# Reading a nanobody interface with a zinc finger protein

The starting design was a 121-residue nanobody (VHH), modelled against a zinc finger protein from Streptomycetaceae. The target sequence may represent just one domain of that protein.

Target sequence: MLHKMHAEYGDQGRSGPVARWHMVQDEKHVGLCGRDLPEDAATLDSTEWGRTEEPCCRQCGVVWFQSVPFLADEHDRSSYLNK

Starting nanobody: EVQLVESGGRLVRTGGSLRLSCAASGFTFRVIFYGWFRQAPGKEREVVAAIDASDGETWHADFVKGRFTISRDNAKNTVYLQMNSLKPEDTAVYYCAALVVVSRGSAPVYWGQGTQVTVSS

Modelled complex:
């Protein structure tokens, strides 16, 4: 499953600055927090999370952290990085 | 190599306090969140608390609010879970975890080996 950042805009919409970044799963237009986002919202790669000048939605971050598969029965589950 | 090493789990009495530590090292990609999860026998794993590695903002599950506090010492790259007012229901293996974002758009989570917390009546 893939995640991308999608923009939330303020009262000026797309003609104004990005107000906050949300994490969105696959091709959806709703943040992991449940907020509806514009279908044409700006997007960023998930690697930009925490690097933007604009804030990132805390609720999205927590849901994202919770959503990663957890294999509780693997004794050798200490981190696996696919490098 | 990447390591998360938990310590501090032990037997404590109801009403007692305990501080868990998680020493983090060897990360080559940016960590987004550190957190604590727990799993009791026969139950599903649940998130206890998380801390944003960039700004230090924290989140705590409702069932631990007011009793548990996550924190991080950036200089030591160590994450803590202060556990107060412990209850038998808090008995579980506690896991330290780190969410990392890699260049391929995937977001792997690193897990420690776990540390056992047992709360007796």
């Amino acid at each position: 499953m893939l995640h991308k950042m999608h923009a939330e805009y303020g009262d000026q919409g797309r003609s104004g600055p990005v107000a906050r970044w949300h994490m969105v799963q696959d091709e959806k237009h709703v943040g992991l927090c449940g907020r509806d986002l514009p279908e044409d919202a700006a997007t960023l790669d998930s690697t930009e999370w925490g690097r933007t000048e604009e804030p990132c939605c805390r609720q999205c971050g927590v849901v994202w952290f919770q959503s990663v598969p957890f294999l509780a029965d693997e004794h050798d589950r200490s981190s696996y990085l696919n490098k | 190599e990447v390591q998360l090493v938990e310590s501090g789990g032990r037997l404590v009495r109801t009403g007692g306090s305990l501080r868990l530590s998680c020493a983090a090292s060897g990360f080559t990609f940016r960590v987004i969140f550190y957190g604590w999860f727990r799993q009791a026998p026969g139950k599903e794993r649940e998130v206890v608390a998380a801390i944003d590695a960039s700004d230090g903002e924290t989140w705590h599950a409702d069932f631990v609010k007011g009793r548990f506090t996550i924190s991080r010492d950036n200089a030591k790259n160590t994450v803590y879970l202060q556990m107060n007012s412990l209850k038998p229901e808090d008995t579980a293996v506690y896991y330290c975890a780190a969410l990392v974002v890699v260049s391929r758009g995937s977001a792997p989570v690193y897990w420690g080996q776990g540390t056992q917390v047992t709360v007796s009546s």

Every structure and binding outcome here came from computation, not from experiment. Numbering runs sequentially along each chain rather than by an antibody scheme, and residues belong to the binder unless marked as the target's.

All three binding loops (CDRs) met the target, largely along its helices. In CDR1, R30 hydrogen-bonded to the backbone of target T47 and W49, despite lying near the positive target R51. I32 rested on target W49, and F33 on target G61 and F65. In CDR2, E57 formed a salt bridge with target R58, and W59 covered target V62. In CDR3, L99, V101 and A107 gathered around target W64.

Target F65 also met F37, A50, A97, L99 and V109, while framework residues R45, Y95 and W111 lay against target F70, in a loop. Each design below was made from, and compared with, the best sequence so far, called the parent sequence.

## 1. Y34I/G35V/A97F

Y34 and G35 in CDR1 only grazed target F65, while A97 in CDR3 sat against it. Carrying Y34I/G35V/A97F, the binder was predicted to be impaired in binding relative to the parent sequence, which was kept.

The variant could not be placed reliably on the target. Added bulk at 35 and 97 may have crowded target F65, but the three effects could not be separated.

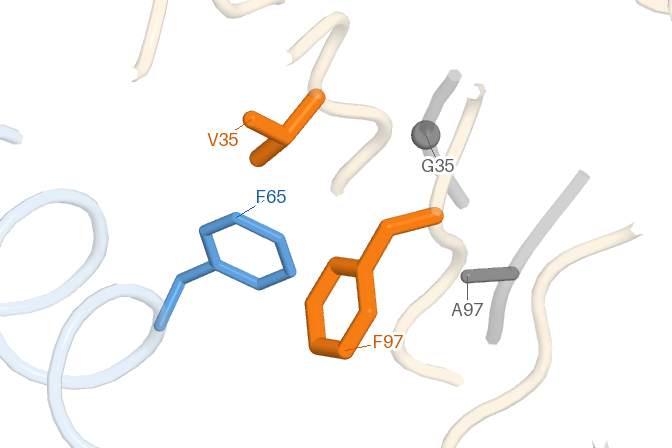
A97F and G35V are shown near target F65, with old side chains in gray, new ones in orange and the target in blue. Here and below, any dashes link polar atoms that lie close in one sampled model; the description keeps to bonds found in a majority of the models.

## 2. W59M

W59 in CDR2 lay over target V62. Our model suggested that W59M did not appreciably affect recognition of the target, and tryptophan stayed.

Methionine touched both target V62 and R58. A flexible nonpolar chain could apparently cover this patch about as well as an aromatic ring.

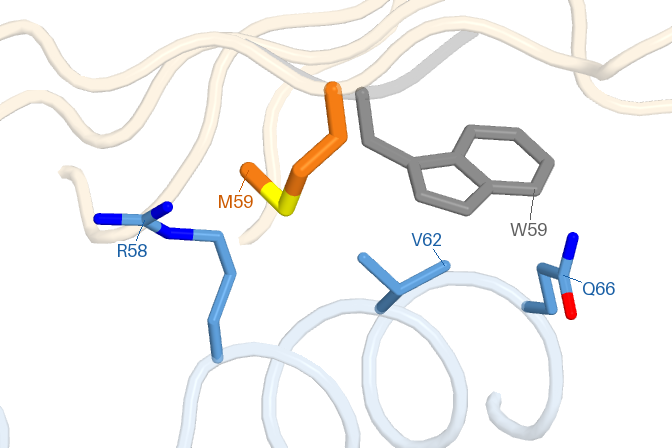
W59M is shown with target R58, V62 and Q66.

## 3. S103T

S103 in CDR3 made glancing contact with target T47. Predicted affinity following S103T turned out essentially unchanged, so the parent sequence stood.

Threonine had no consistent partner on the target, which probably left its extra methyl group with little to contribute.

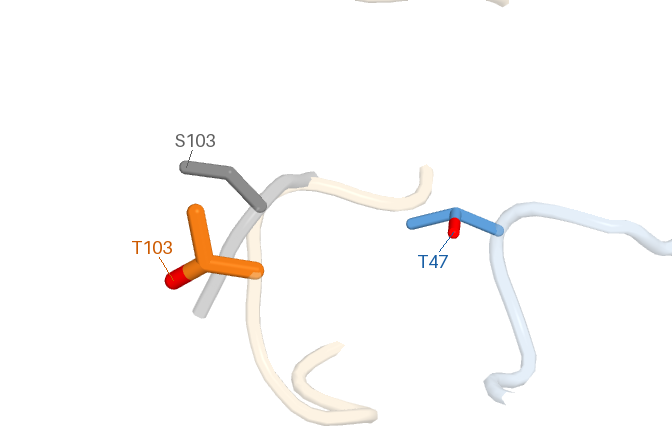
S103T is shown beside target T47.

## 4. S54N/A97M

S54 in CDR2 brushed target G50, and A97 contacted target F65. With S54N/A97M, the binder was expected to bind about as well as the parent sequence, and neither substitution was kept.

N54 hydrogen-bonded to the backbone of target G50, and M97 reached target F65 and V68. The binder shifted, bringing I32 and F33 onto target W64 and W59 onto target Q66. However, L99 and V109 left target F65, and W111 left target F70. The gains and losses may have cancelled.

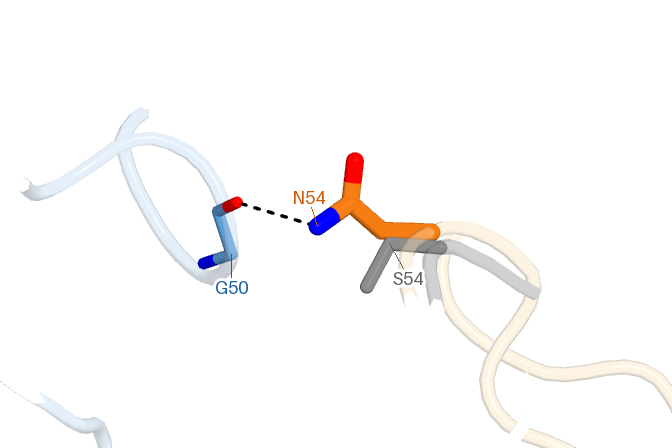
S54N is shown beside target G50.

## 5. D52Q

D52 in CDR2 had no stable contact with the target. Our model suggested that D52Q enhanced recognition, and this design became the parent sequence.

Glutamine hydrogen-bonded to target W49. In the adjusted pose, I32 met target W64 as V101 left it, and the G105 backbone hydrogen-bonded to target D45. A longer, neutral side chain plausibly suited this aromatic neighbourhood better than a carboxylate, which is costly to shield from water.

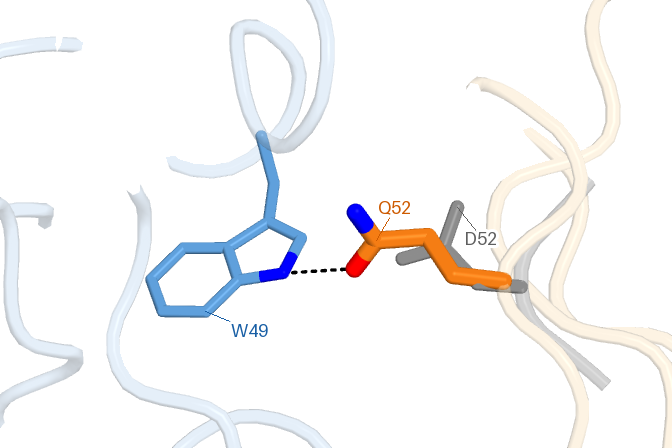
D52Q is shown beside target W49.

## 6. E57Q/V101Y/Y110W

E57 paired with target R58, V101 rested on target T47, and Y110 in CDR3 had no persistent contact in this parent sequence. Computed affinity following E57Q/V101Y/Y110W turned out much lower, and the design was dropped.

No dependable pose emerged. Removing the charge that complemented target R58 could have hurt, as could fitting larger rings into CDR3, but there were no contacts to distinguish these explanations.

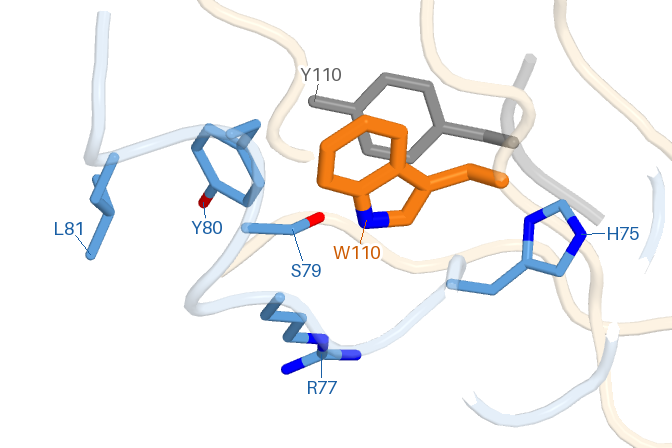
Y110W is shown with target H75, R77, S79, Y80 and L81.

## 7. F33Y/S103R

F33 lay against target W49, G61 and F65, while S103 skimmed target T47. Carrying F33Y/S103R, the binder improved in predicted binding over the parent sequence, and both substitutions went forward.

Y33 preserved the ring's packing and hydrogen-bonded to target W49, while Q52 lost its bond to that residue. R103 hardly touched target T47. The tyrosine hydroxyl therefore seemed the likelier contributor, although neither substitution was tested alone.

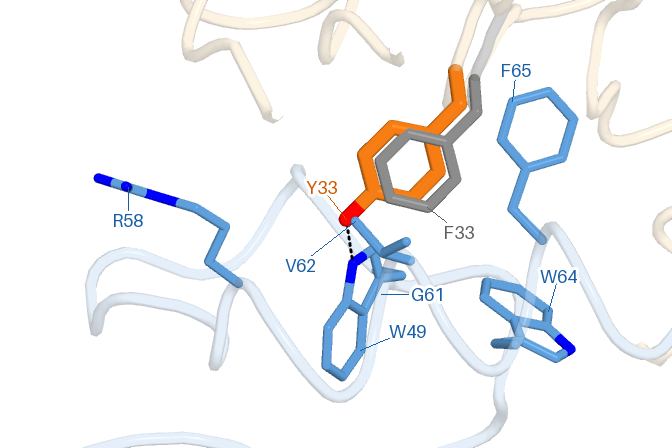
F33Y is shown among target W49, R58, G61, V62, W64 and F65.

## 8. L99M

L99 in CDR3 nestled against target W64 and F65. Our model suggested that L99M hindered recognition of the target, so leucine remained.

Methionine reached the same two rings, but the binder moved. I32 lost target W49, and target D45 lost both its contact with R104 and its hydrogen bond to G105. Leucine's branched shape may have helped seat the binder so that these other contacts could form.

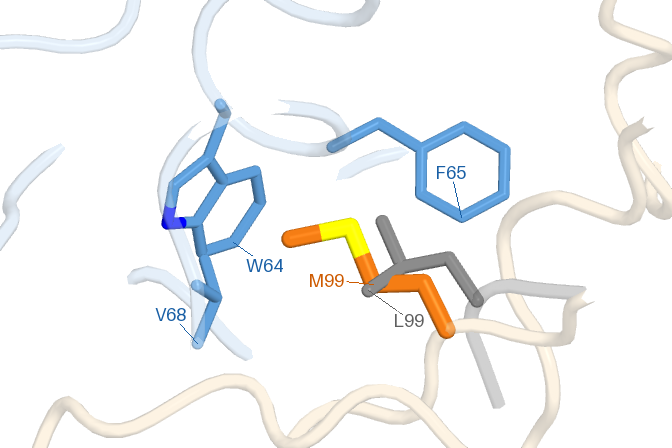
L99M is shown with target W64, F65 and V68.

## 9. E57D

E57 lay alongside target R58 and formed a salt bridge with it. Modelled affinity following E57D turned out higher, making this the new parent sequence.

Aspartate retained the salt bridge, and S54 settled against target G50. Being one methylene shorter, it may have held the charge pair with less loss of flexibility, or let CDR2 approach more closely.

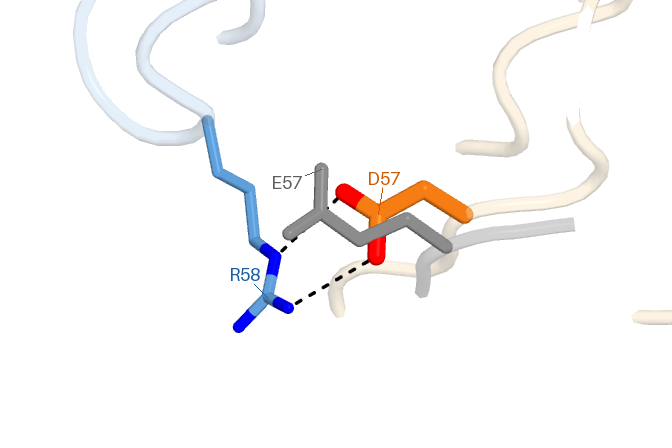
E57D is shown beside target R58.

## 10. Y33L/T58D

Y33 hydrogen-bonded to target W49 and packed against target W49, G61 and F65, while binder T58 in CDR2 just reached target R58. With Y33L/T58D, predicted binding was greatly impaired relative to the parent sequence, and both were discarded.

L33 kept target G61 and F65 but lost target W49, and the D58 backbone hydrogen-bonded to target R58. As the pose changed, Q52 regained its bond to target W49 and P108 met target Y80, but G105 released target D45. Losing the tyrosine was a plausible cause, though the added aspartate could also have contributed.

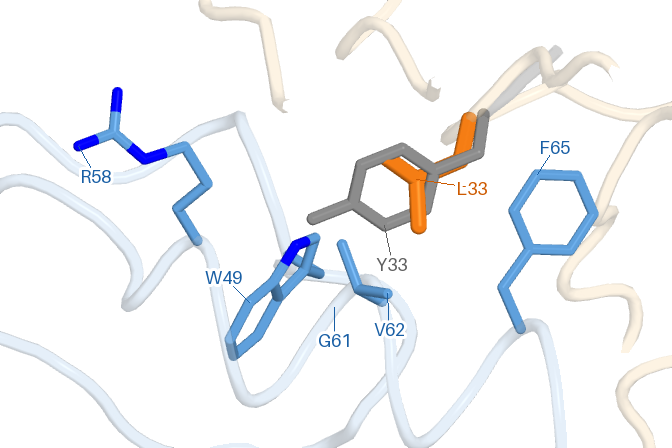
Y33L is shown among target W49, R58, G61, V62 and F65.

## 11. L99M

In the parent sequence now containing D57, L99 touched target V68 as well as target W64 and F65. Our model suggested that L99M again hindered recognition, and it was not kept.

Methionine missed target V68, the binder shifted, and the bond from G105 to target D45 disappeared. The same result in two backgrounds strengthened the inference that shape mattered here as well as hydrophobicity.

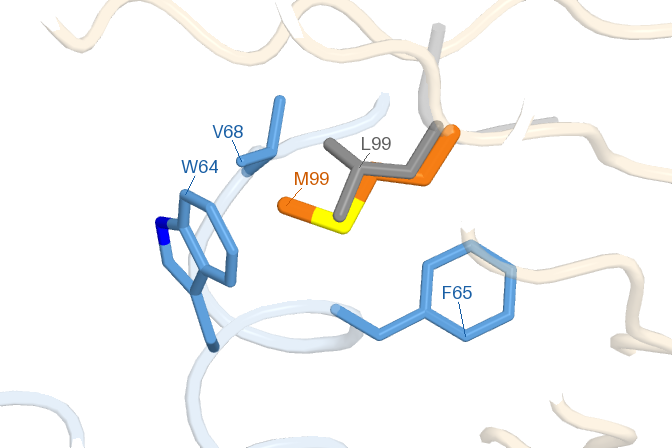
L99M is shown against target W64, F65 and V68.

## 12. P108K

P108 in CDR3 made no lasting contact with the target. Predicted affinity following P108K turned out lower, leaving the parent sequence in place.

Lysine only grazed target V68. In the altered pose, V101 met target W64, and G105 exchanged its bond to target D45 for one to the backbone of target H3. Proline restricts the backbone, so in this parent sequence it may have helped position CDR3.

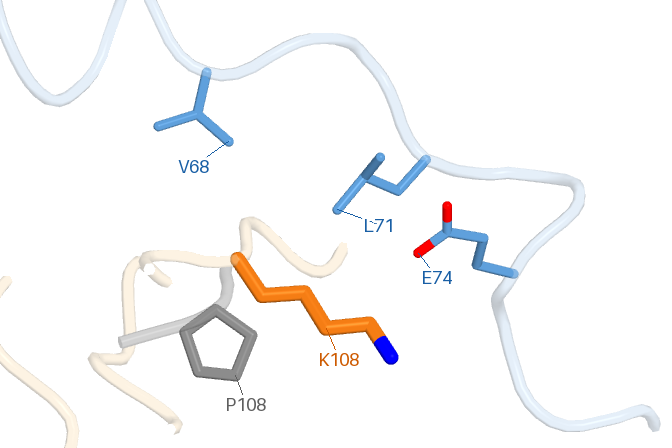
P108K is shown with target V68, L71 and E74.

## 13. A97T

The methyl group of A97 rested on target F65. Carrying A97T, the binder was severely impaired in modelled binding compared with the parent sequence, so alanine stayed.

Threonine still touched target F65, but the interface rearranged. V47 gained contact with that ring as V109 lost it, V101 met target S46 and W64, and G105 lost its bond to target D45. Size alone was an unlikely explanation, since methionine had been tolerated alongside S54N in design 4. Threonine's hydroxyl, or its branching close to the backbone, may have suited this nonpolar site poorly.

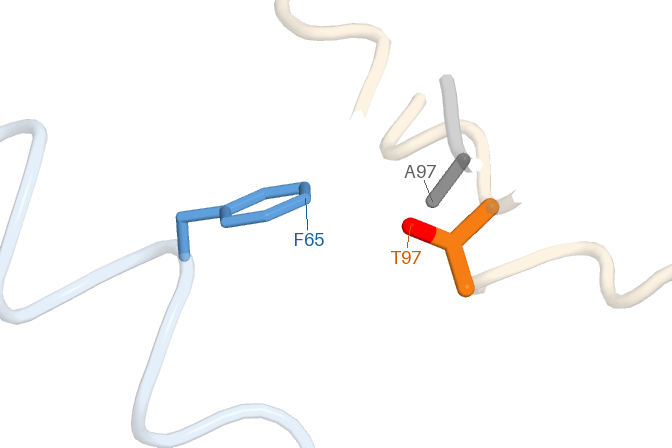
A97T is shown beside target F65.

## 14. Q52L/A107V/P108K

Q52 now only brushed target W49 and G50, A107 contacted target W64, and P108 had no regular partner. Our model suggested that Q52L/A107V/P108K enhanced recognition of the target, and all three entered the parent sequence.

L52 lay against target G50, V107 spanned target W64 and V68, and K108 formed no stable contact. Because P108K alone had been unfavorable, the gain probably depended on the added nonpolar packing at 52, 107 or both.

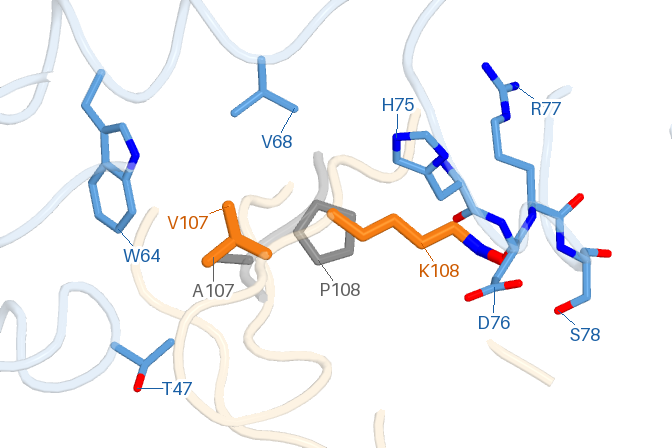
A107V and P108K are shown with target T47, W64, V68 and H75 through S78.

## 15. L52D/D57E/K108P

These substitutions restored three starting residues. L52 had touched target G50, D57 had paired with target R58, and K108 had lacked a consistent contact. Computed affinity following L52D/D57E/K108P turned out far lower, and the parent sequence was retained.

E57 kept the salt bridge, but neither D52 nor P108 engaged the target steadily. The binder moved, S54 lost its packing and hydrogen bond with target G50, and L99 left target V68. Designs 5 and 9 pointed to the two CDR2 reversions as the likely causes.

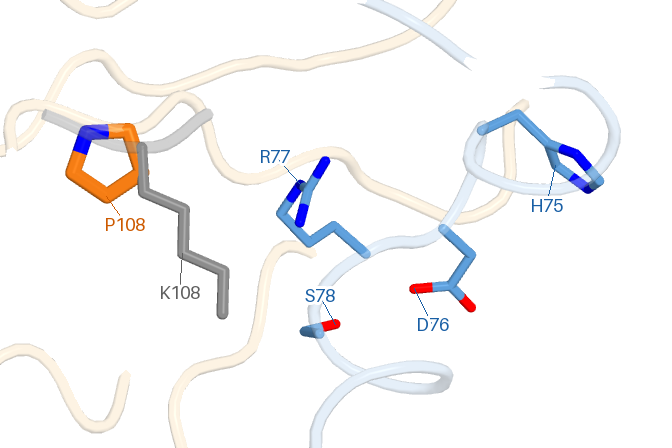
K108P is shown with target H75, D76, R77 and S78.

## 16. Y33R/G105S

Y33 bonded to target W49 and also contacted target G61 and F65, while the G105 backbone bonded to target D45. With Y33R/G105S, the binder was predicted to bind far more weakly than the parent sequence, and the pair was rejected.

Its placement on the target was uncertain. Arginine may have brought a charge into a largely aromatic site, or serine may have disfavored a backbone turn available to glycine.

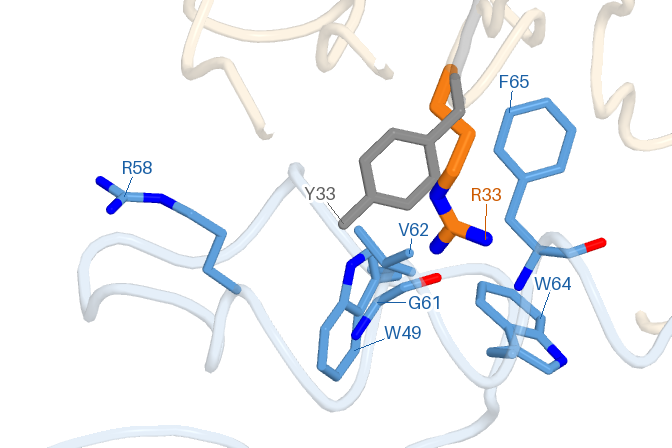
Y33R, with the variant laid onto the parent's pose, is shown among target W49, R58, G61, V62, W64 and F65.

## 17. I32K

I32 in CDR1 leaned on target W49 and W64. Our model suggested that I32K hindered recognition of the target, so isoleucine was kept.

In a shifted pose, lysine touched target T47 and took over R30's hydrogen bonds to the backbone of target T47 and W49, along with its proximity to the positive target R51. The binder apparently gave up packing on two tryptophans for bonds it already had.

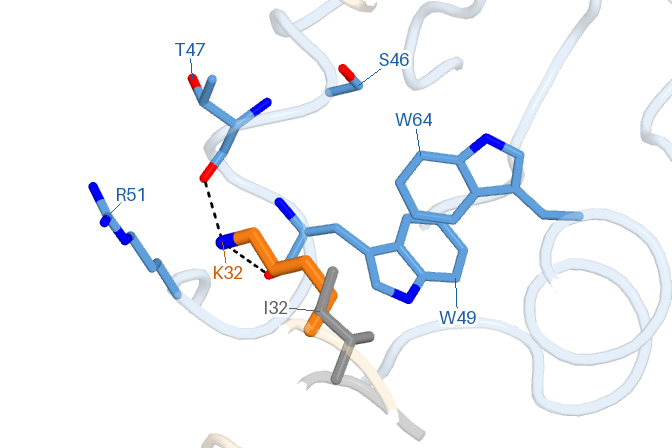
I32K is shown with target S46, T47, W49, R51 and W64.

## The resulting binder

Design 14 was the best overall, with predicted binding far better than at the start. Relative to the starting sequence, it carried F33Y/D52L/E57D/S103R/A107V/P108K.

Final sequence: EVQLVESGGRLVRTGGSLRLSCAASGFTFRVIYYGWFRQAPGKEREVVAAILASDGDTWHADFVKGRFTISRDNAKNTVYLQMNSLKPEDTAVYYCAALVVVRRGSVKVYWGQGTQVTVSS

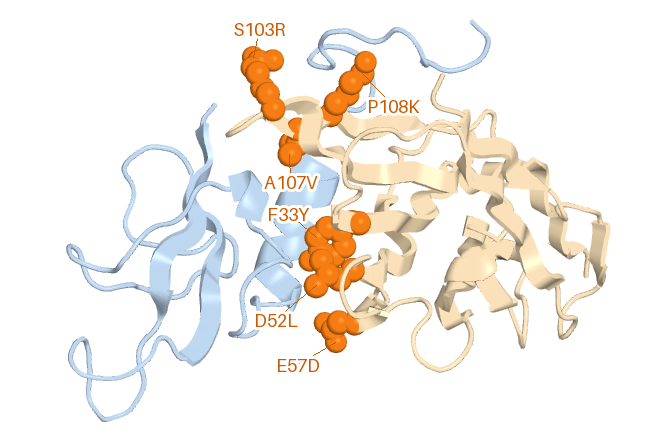
The final complex is shown with the target in pale blue, the binder in pale orange and side chains that differ from the start as orange spheres.

## What this target wants from a binder

The predictions favored well-fitted nonpolar side chains around target W64, F65 and V68. These included isoleucine at 32, alanine at 97 and leucine at 99, with valine at 107 as part of a favorable combination. F37, A50 and V109 completed this surface, and R45 and W111 covered target F70, although none of these was varied.

Around that core, the predictions favored an aromatic residue at 33, with tyrosine able to hydrogen-bond to target W49. They also preferred a neutral residue at 52, near target W49 and G50, and a short acidic one at 57, facing target R58. R30 and S54 supplied hydrogen bonds to the target backbone. The bond from the G105 backbone to target D45 appeared worth preserving, since several poorer designs lost it, though it may simply have marked a well-seated CDR3. Positions 59 and 103 tolerated the substitutions tried.

The predictions argued against lysine at 32, aspartate at 52, threonine at 97, methionine at 99 and lysine at 108 on its own. Removing the ring at 33 or the charge at 57 also looked risky, although each was tested only in combination. Overall, they favored substitutions that refined the local fit while preserving most of the surrounding interface.